Interviewer: This site on a Burkholderia fimbrial-type adhesion domain-containing protein mixes exposed strand backbone, greasy side chains and charges. How can a nanobody satisfy all three?

The target is: MGTVSAGDFEGVDTKTTPKDFKIMLKNCPGGMNSIKYQLDPTTPIKDKSNSVITLQAGGATGVGLQLMDNSGSAVPLQEAIPVSDYHGSGGNFTIPLKAAYYQTDSKITGGAANAAVDFTMTYE

The starting nanobody, numbered sequentially along its chain, is: QVQLQESGGGLVQPGGSLRLSCAASGSISDDFFHGWYRQPPGKQREWVATIISKGFILYADSVKGRFAISRDNAKNTVYLQMNDLKPEDTAVYYCNAEDDDSESWGQGTQVTVSS

In silico complex, binder last:
């Protein structure tokens, strides 16, 4: 969603229903020891252990965005993460992820809820 | 089933700008996420950007700060604004749309940045 309101949340450390998405890695090379990805937020990290980033300025307050892996666990930010299905053979790979808005403060001001993340691949 | 049509490609000088559009038809819901991919001449298709819901975006490192993806839900259209274009950005650009159950791709639009 591009906006949030106070009524969407049930208290500090609660979140909206996670939205599933994936990034498709096309035609990755074979013969590498590993393929890794890294997520680097363009806004400050609010809670690194829960992978919650702040929203872009000028919008909603008291809310951040949580990034999660397919199991719903926080996905590390600013750290290289192995593509687990890569075992040296080339081909296509998928990185399944989830995102949710996360209440960081007891008081929420509604508004625009924009965030962006840079995604970097490393081949070793 | 979602049908996608890209448009807005063309020939542009280095440093120039283009805006690509990806119009969707058929059944579209808020559950869809959208991406742009590109295939440079003689190379593999590579991911460029993804938009999840209207407000959450991921960019490939090679385009950060230069490209902007956006979505207009009323028009069922996703855009890719490409600024400060470089010859390395020359490629066929493809959009896709996905949800849990389906994945659709457009036919592609050519972008050529002459040096």
């Amino acid at each position: 969603m591009g906006t949030v309101s106070a009524g969407d949340f049930e208290g500090v450390d609660t979140k909206t229903t996670p939205k599933d998405f994936k990034i498709m890695l096309k035609n990755c090379p074979g013969g590498m020891n590993s393929i890794k990805y890294q997520l680097d937020p363009t806004t400050p990290i609010k809670d690194k252990s829960n992978s919650v980033i702040t929203l872009q300025a000028g919008g909603a307050t008291g809310v951040g965005l949580q990034l999660m892996d397919n199991s719903g666990s926080a996905v590390p930010l600013q750290e290289a993460i192995p593509v687990s299905d890569y075992h040296g053979s080339g081909g296509n790979f998928t990185i399944p992820l989830k995102a949710a808005y996360y209440q960081t403060d007891s008081k929420i001001t509604g508004g625009a809820a924009n965030a962006a993340v840079d995604f970097t691949m490393t081949y070793e | 089933q979602v049908q996608l049509q890209e448009s807005g490609g063309g020939l542009v000088q280095p440093g120039g700008s283009l805006r690509l559009s990806c119009a969707a038809s058929g059944s579209i819901s808020d559950d869809f996420f959208h991406g742009w991919y590109r295939q440079p001449p003689g190379k593999q298709r590579e991911w460029v950007a993804t938009i999840i819901s209207k407000g959450f975006i991921l960019y490939a490192d090679s385009v950060k700060g230069r490209f902007a993806i956006s979505r207009d839900n009323a028009k069922n259209t996703v855009y890719l604004q490409m600024n400060d274009l470089k010859p390395e950005d020359t490629a066929v650009y493809y959009c896709n749309a996905e949800d849990d159950d389906s994945e659709s791709w457009g036919q592609g639009t050519q972008v050529t940045v002459s040096s």

Designer: In the starting model, binder residues 55 to 61 pair with the target strand from A115 to F119, while CDR3 approaches target K22 and M24. All structures here are computed, so every binding effect is a prediction rather than a measurement.

Interviewer: Take F32→I and F33→L. Binder F32 grazes target K19, and F33 rests on F21 and K22. Where does this variant stand?

Designer: Predicted level, so the parent, our best design so far, stays. L33 keeps target F21 and I32 has no steady contact, suggesting neither ring is essential.

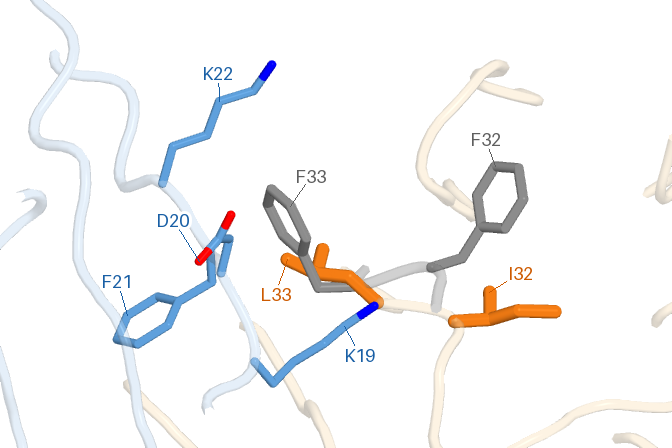
Binder F32→I and F33→L near target K19, F21 and K22, with old side chains gray, new ones orange and target residues blue. Each close-up shows one of several predicted models, with close polar atoms joined by dashes; a bond that most other predictions lack is treated as absent in the text.

Interviewer: Now K54→V and G55→T. K54 brushes target M1 and G2; G55 makes a backbone hydrogen bond with A115. Up, down or flat?

Designer: Sharply down in the prediction, with no reliable pose. Threonine may crowd the backbone pairing, but the substitutions aren't separated.

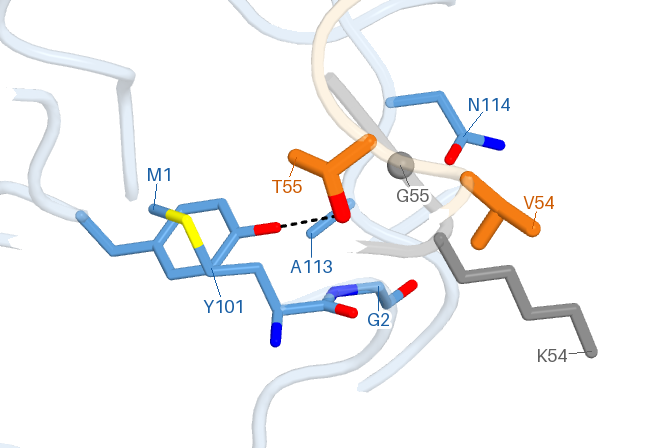
Binder K54→V and G55→T near target M1, G2 and N114.

Interviewer: Suppose we swap in F33→N, I57→G and E98→W. F33 touches target F21 and K22, I57 pairs with A115 and V117, and E98 salt-bridges K22 and touches M24. An upgrade?

Designer: No, a predicted downgrade. N33 hardly touches, W98 covers target K22 and M24, and G57 keeps its backbone bonds. Glycine's flexibility may loosen that strand.

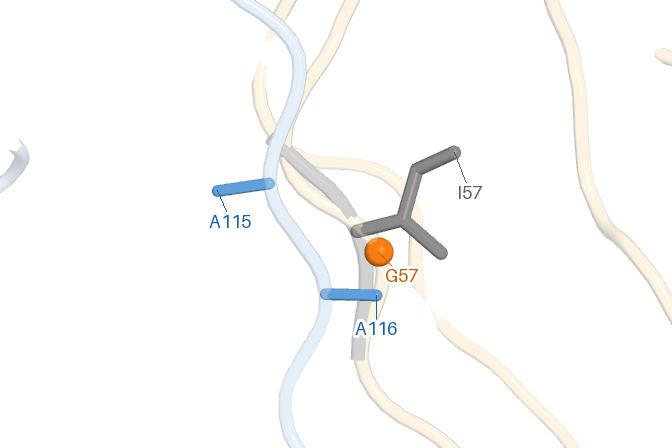
Binder I57→G beside target A115 and A116.

Interviewer: What happens with I52→Y and I57→M? I52 lies against target K19 and F21; I57 pairs with the strand.

Designer: Predicted binding improves greatly, making this the parent. Y52 packs on target F21 and K22 and hydrogen-bonds to K22's backbone, while M57 adds packing on A116. Either longer side chain could be responsible.

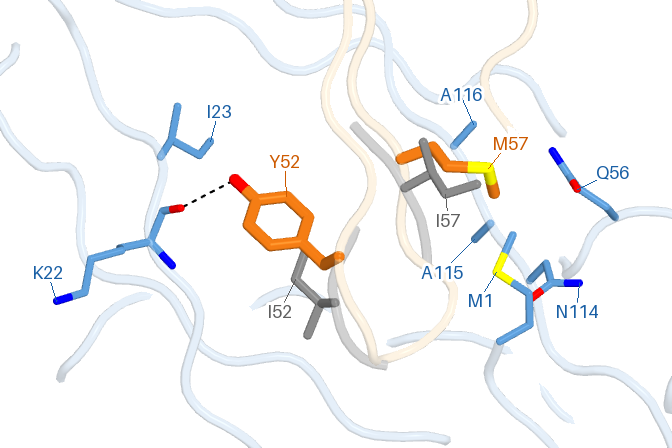
Binder I52→Y and I57→M near target K22, I23 and A116.

Interviewer: Next, Y52→V and F56→Y. Y52 has those new contacts, and F56 nestles among target F21, L65, L67, A115 and V117. How does this compare?

Designer: Far behind, computationally, with no trustworthy pose. Shortening 52 or burying a hydroxyl at 56 could explain it.

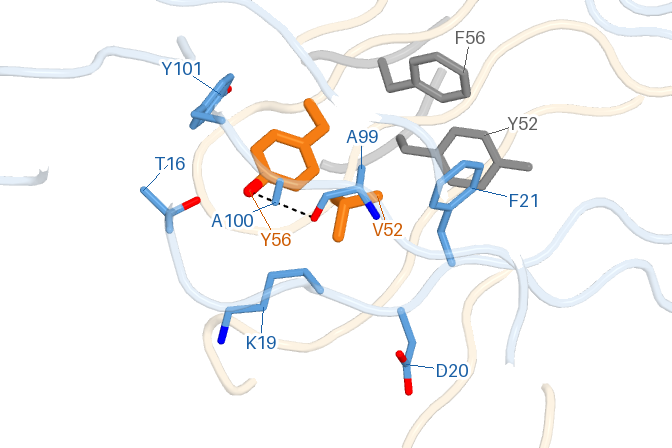
Binder Y52→V and F56→Y near target F21 and A99.

Interviewer: Y52→T and G55→T alter the residues bonded to target K22 and A115. Which way does binding go?

Designer: Well down, in the model. T52 keeps only target F21, and T55 touches N114 but loses the A115 bond, probably weakening the strand pairing.

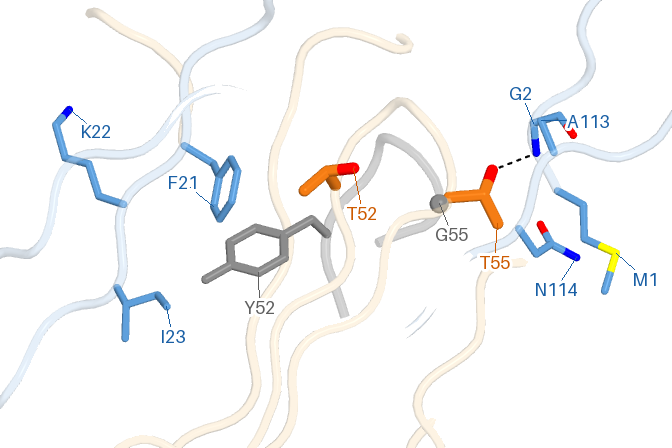
Binder Y52→T and G55→T near target F21, K22 and N114.

Interviewer: Would D30→S with E98→W be an upgrade? D30 has no steady contact; E98 now salt-bridges target K26.

Designer: No, a large predicted downgrade. No dependable pose emerges, so contacts can't explain it.

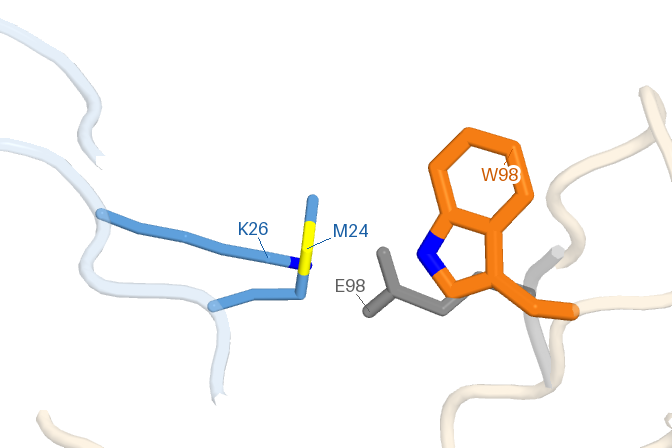
Binder E98→W, laid onto the parent's pose, near target M24 and K26.

Interviewer: What about K54→V, F56→L and E103→D? K54 touches target K19 and bonds through backbone to Y101, F56 occupies the greasy pocket, and E103 salt-bridges K26.

Designer: Binding probably improves, and all three carry forward. V54 adds target F21 and A99, L56 retains F21, L65 and V117, and D103 keeps the bridge. Valine plausibly suits that nonpolar patch, which casts suspicion on G55→T in their earlier pairing.

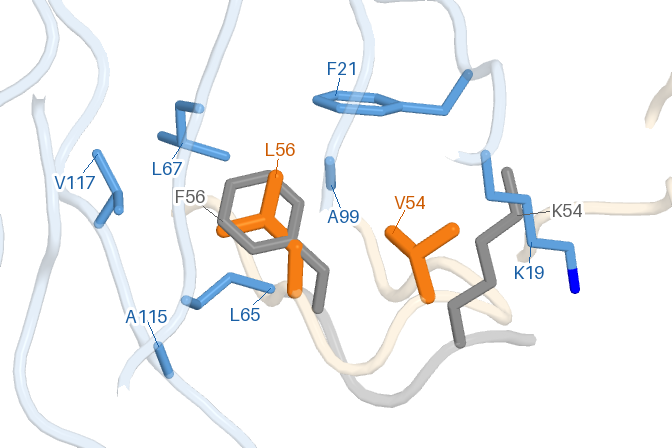
Binder K54→V and F56→L among target F21, L65, A99 and V117.

Interviewer: Consider M57→G, L58→M and E98→W. M57 packs on target N114 and A116, L58 on I23 and V117, and E98 bridges to K26. Ahead or behind?

Designer: Predicted far behind. M58 adds target F119 and W98 trades the bridge for M24, but G57 retains only backbone bonds. Again, position 57 seems to need a side chain.

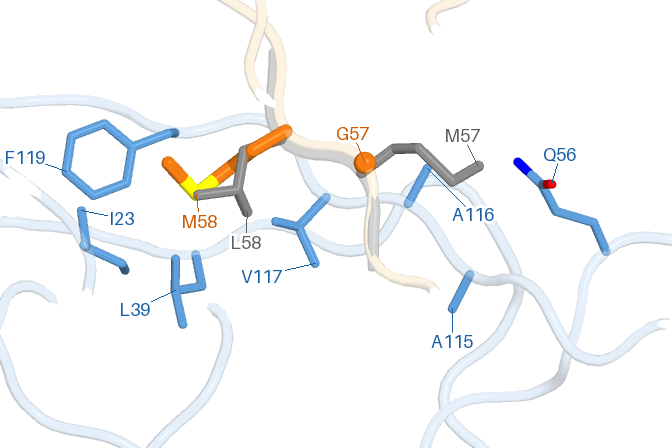
Binder M57→G and L58→M near target I23, A116, V117 and F119.

Interviewer: Now F33→V, V54→M and D100→Q. F33 touches target M24, V54 covers K19, F21 and A99, and D100 salt-bridges K22. Up, down or flat?

Designer: Flat, as modelled; the parent stays. M54 keeps target F21 and A99, while the M24 contact at 33 and the bridge at 100 disappear. Both look dispensable.

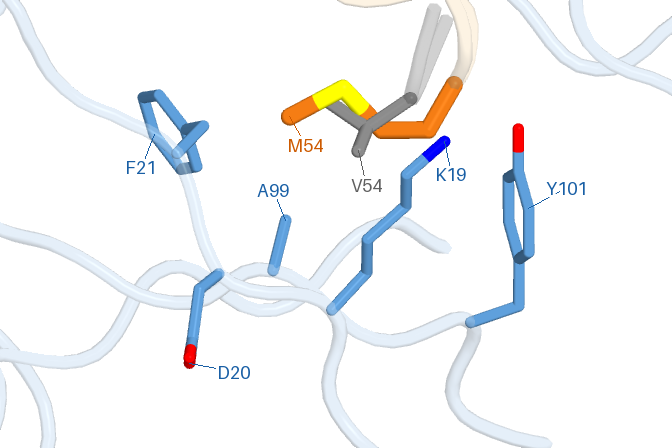
Binder V54→M near target K19, F21 and A99.

Interviewer: Suppose we use Y52→P and V54→D, where both current residues pack on target F21. An upgrade?

Designer: No, a steep predicted downgrade. P52 loses the bond to target K22, and D54 leaves the nonpolar patch for M1. A charge probably fits that patch poorly.

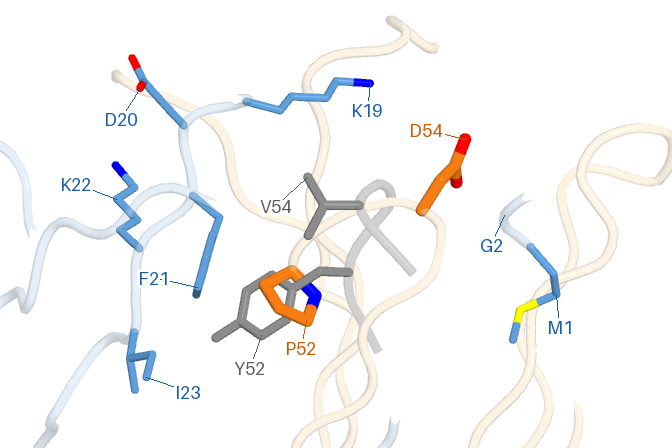
Binder Y52→P and V54→D near target M1, F21 and K22.

Interviewer: What happens with F33→N and E98→W, giving up F33 against target M24 and E98's bridge to K26?

Designer: Predicted binding improves, giving a new parent. N33 makes no steady contact and W98 takes over target M24, though Y52 loses K22. Tryptophan may cover methionine well, and its earlier losses may reflect the accompanying substitutions or a different parent.

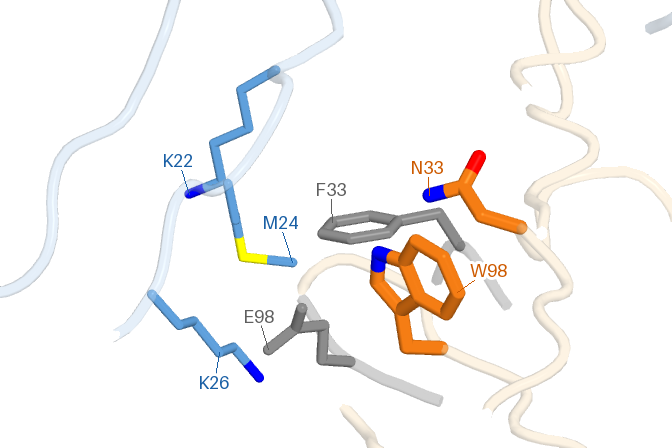
Binder F33→N and E98→W near target K22, M24 and K26.

Interviewer: Take Y52→I and V54→N. Y52 touches target F21; V54 touches F21 and A99. Where does that stand?

Designer: Far behind in the prediction. I52 still reaches target F21, but N54 keeps only its backbone bond to Y101. Lost nonpolar packing is a likely contributor.

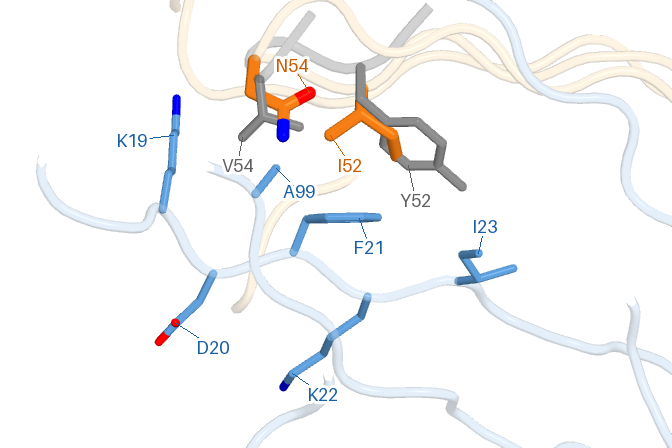
Binder Y52→I and V54→N near target F21 and A99.

Interviewer: Next come D30→A, L56→Y and Y59→M. D30 touches target M1, L56 sits in the pocket, and Y59 pairs with V117 and F119. Which direction?

Designer: Computed binding drops sharply. A30 scarcely touches and M59 keeps the pairing. Y56 contacts more of the pocket and hydrogen-bonds to target L65 and L67, yet V54 loses its Y101 bond. The bulkier ring may displace the loop.

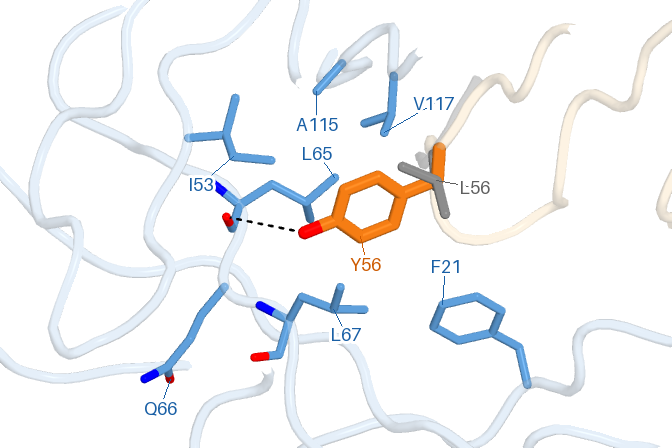
Binder L56→Y among target F21, L65, L67 and V117.

Interviewer: Would D30→P and Y52→E be an upgrade, replacing residues against target M1 and F21?

Designer: No, a major predicted downgrade. P30 loses contact, and E52 puts a charge near target F21, probably a poor match. V54's bond to Y101 goes too.

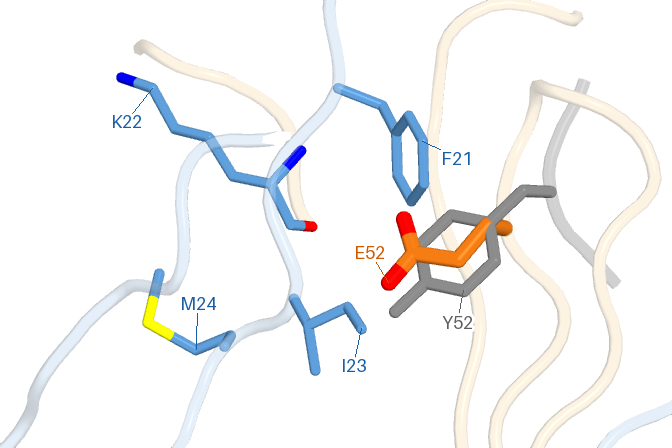
Binder Y52→E near target F21 and K22.

Interviewer: What becomes of binding with Y52→I and V54→E, at the two positions covering target F21?

Designer: It probably deteriorates greatly. I52 stays on target F21, while E54 exchanges F21 and A99 for K19 and Y101. The nearby lysine apparently offers too little compensation.

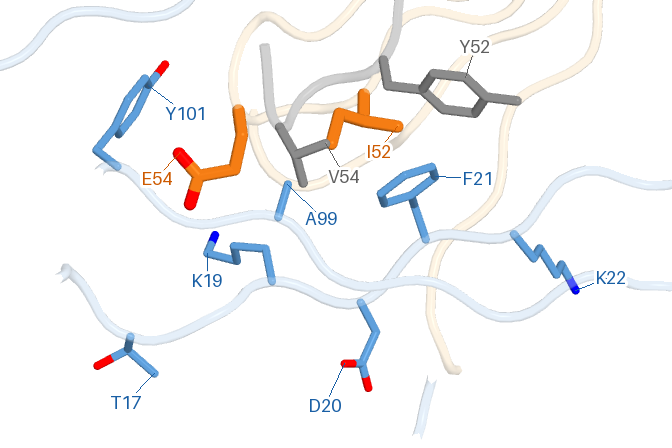
Binder Y52→I and V54→E near target K19, F21 and Y101.

Interviewer: Consider D30→E and I51→M. D30 touches target M1, and I51 skims N114. How does this compare?

Designer: Predicted level, leaving the parent in place. E30 has no steady contact and M51 just grazes target M1, so both seem peripheral.

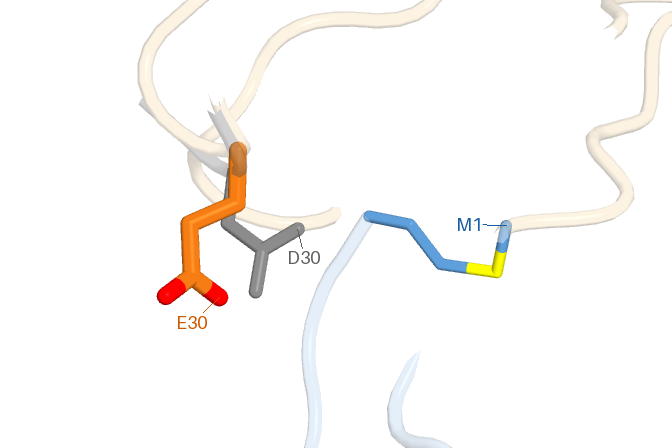
Binder D30→E near target M1.

Interviewer: Now I51→E, Y52→W and G55→F. I51 skims target N114, Y52 rests on F21, and G55 bonds to A115. Up, down or flat?

Designer: Far down, by prediction, with no convincing pose. Bulk at 55 may obstruct the pairing, though any of the three could contribute.

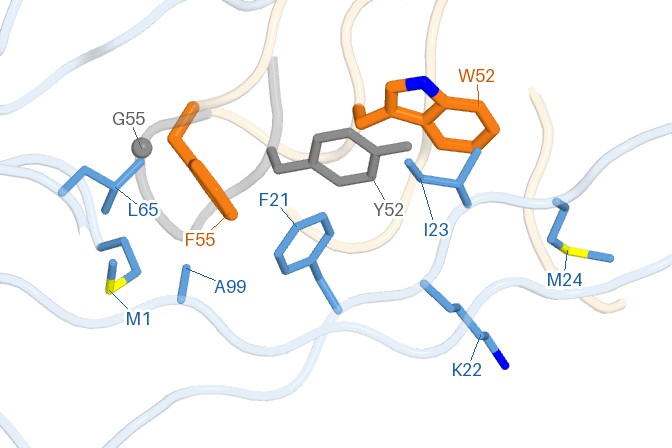
Binder Y52→W and G55→F near target F21, L65 and A99.

Interviewer: Which design comes out best?

Designer: The one carrying F33→N, I52→Y, K54→V, F56→L, I57→M, E98→W and E103→D. It has a confidently modelled interface and is predicted to bind far better than the start.

Its sequence is: QVQLQESGGGLVQPGGSLRLSCAASGSISDDFNHGWYRQPPGKQREWVATIYSVGLMLYADSVKGRFAISRDNAKNTVYLQMNDLKPEDTAVYYCNAWDDDSDSWGQGTQVTVSS

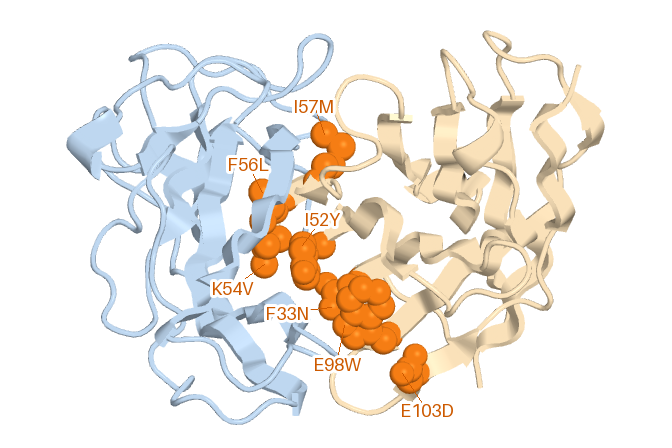
The final complex, with target pale blue, binder pale orange and side chains that differ from the start as orange spheres.

Interviewer: So what does this target want from a binder?

Designer: The predictions favor backbone pairing from binder G55, M57 and Y59 to target A115, V117 and F119, supported by nonpolar packing around target F21. On the binder, that means tyrosine at 52, valine or methionine at 54, leucine or phenylalanine at 56, methionine at 57 and leucine at 58. Tryptophan at 98 can cover target M24, depending on context, while the CDR3 salt bridges look optional.

The predictions disfavor replacing Y52 or G55, aspartate, glutamate or asparagine at 54, tyrosine at 56 and glycine at 57. Since every substitution comes with others, these preferences are inferred from combinations.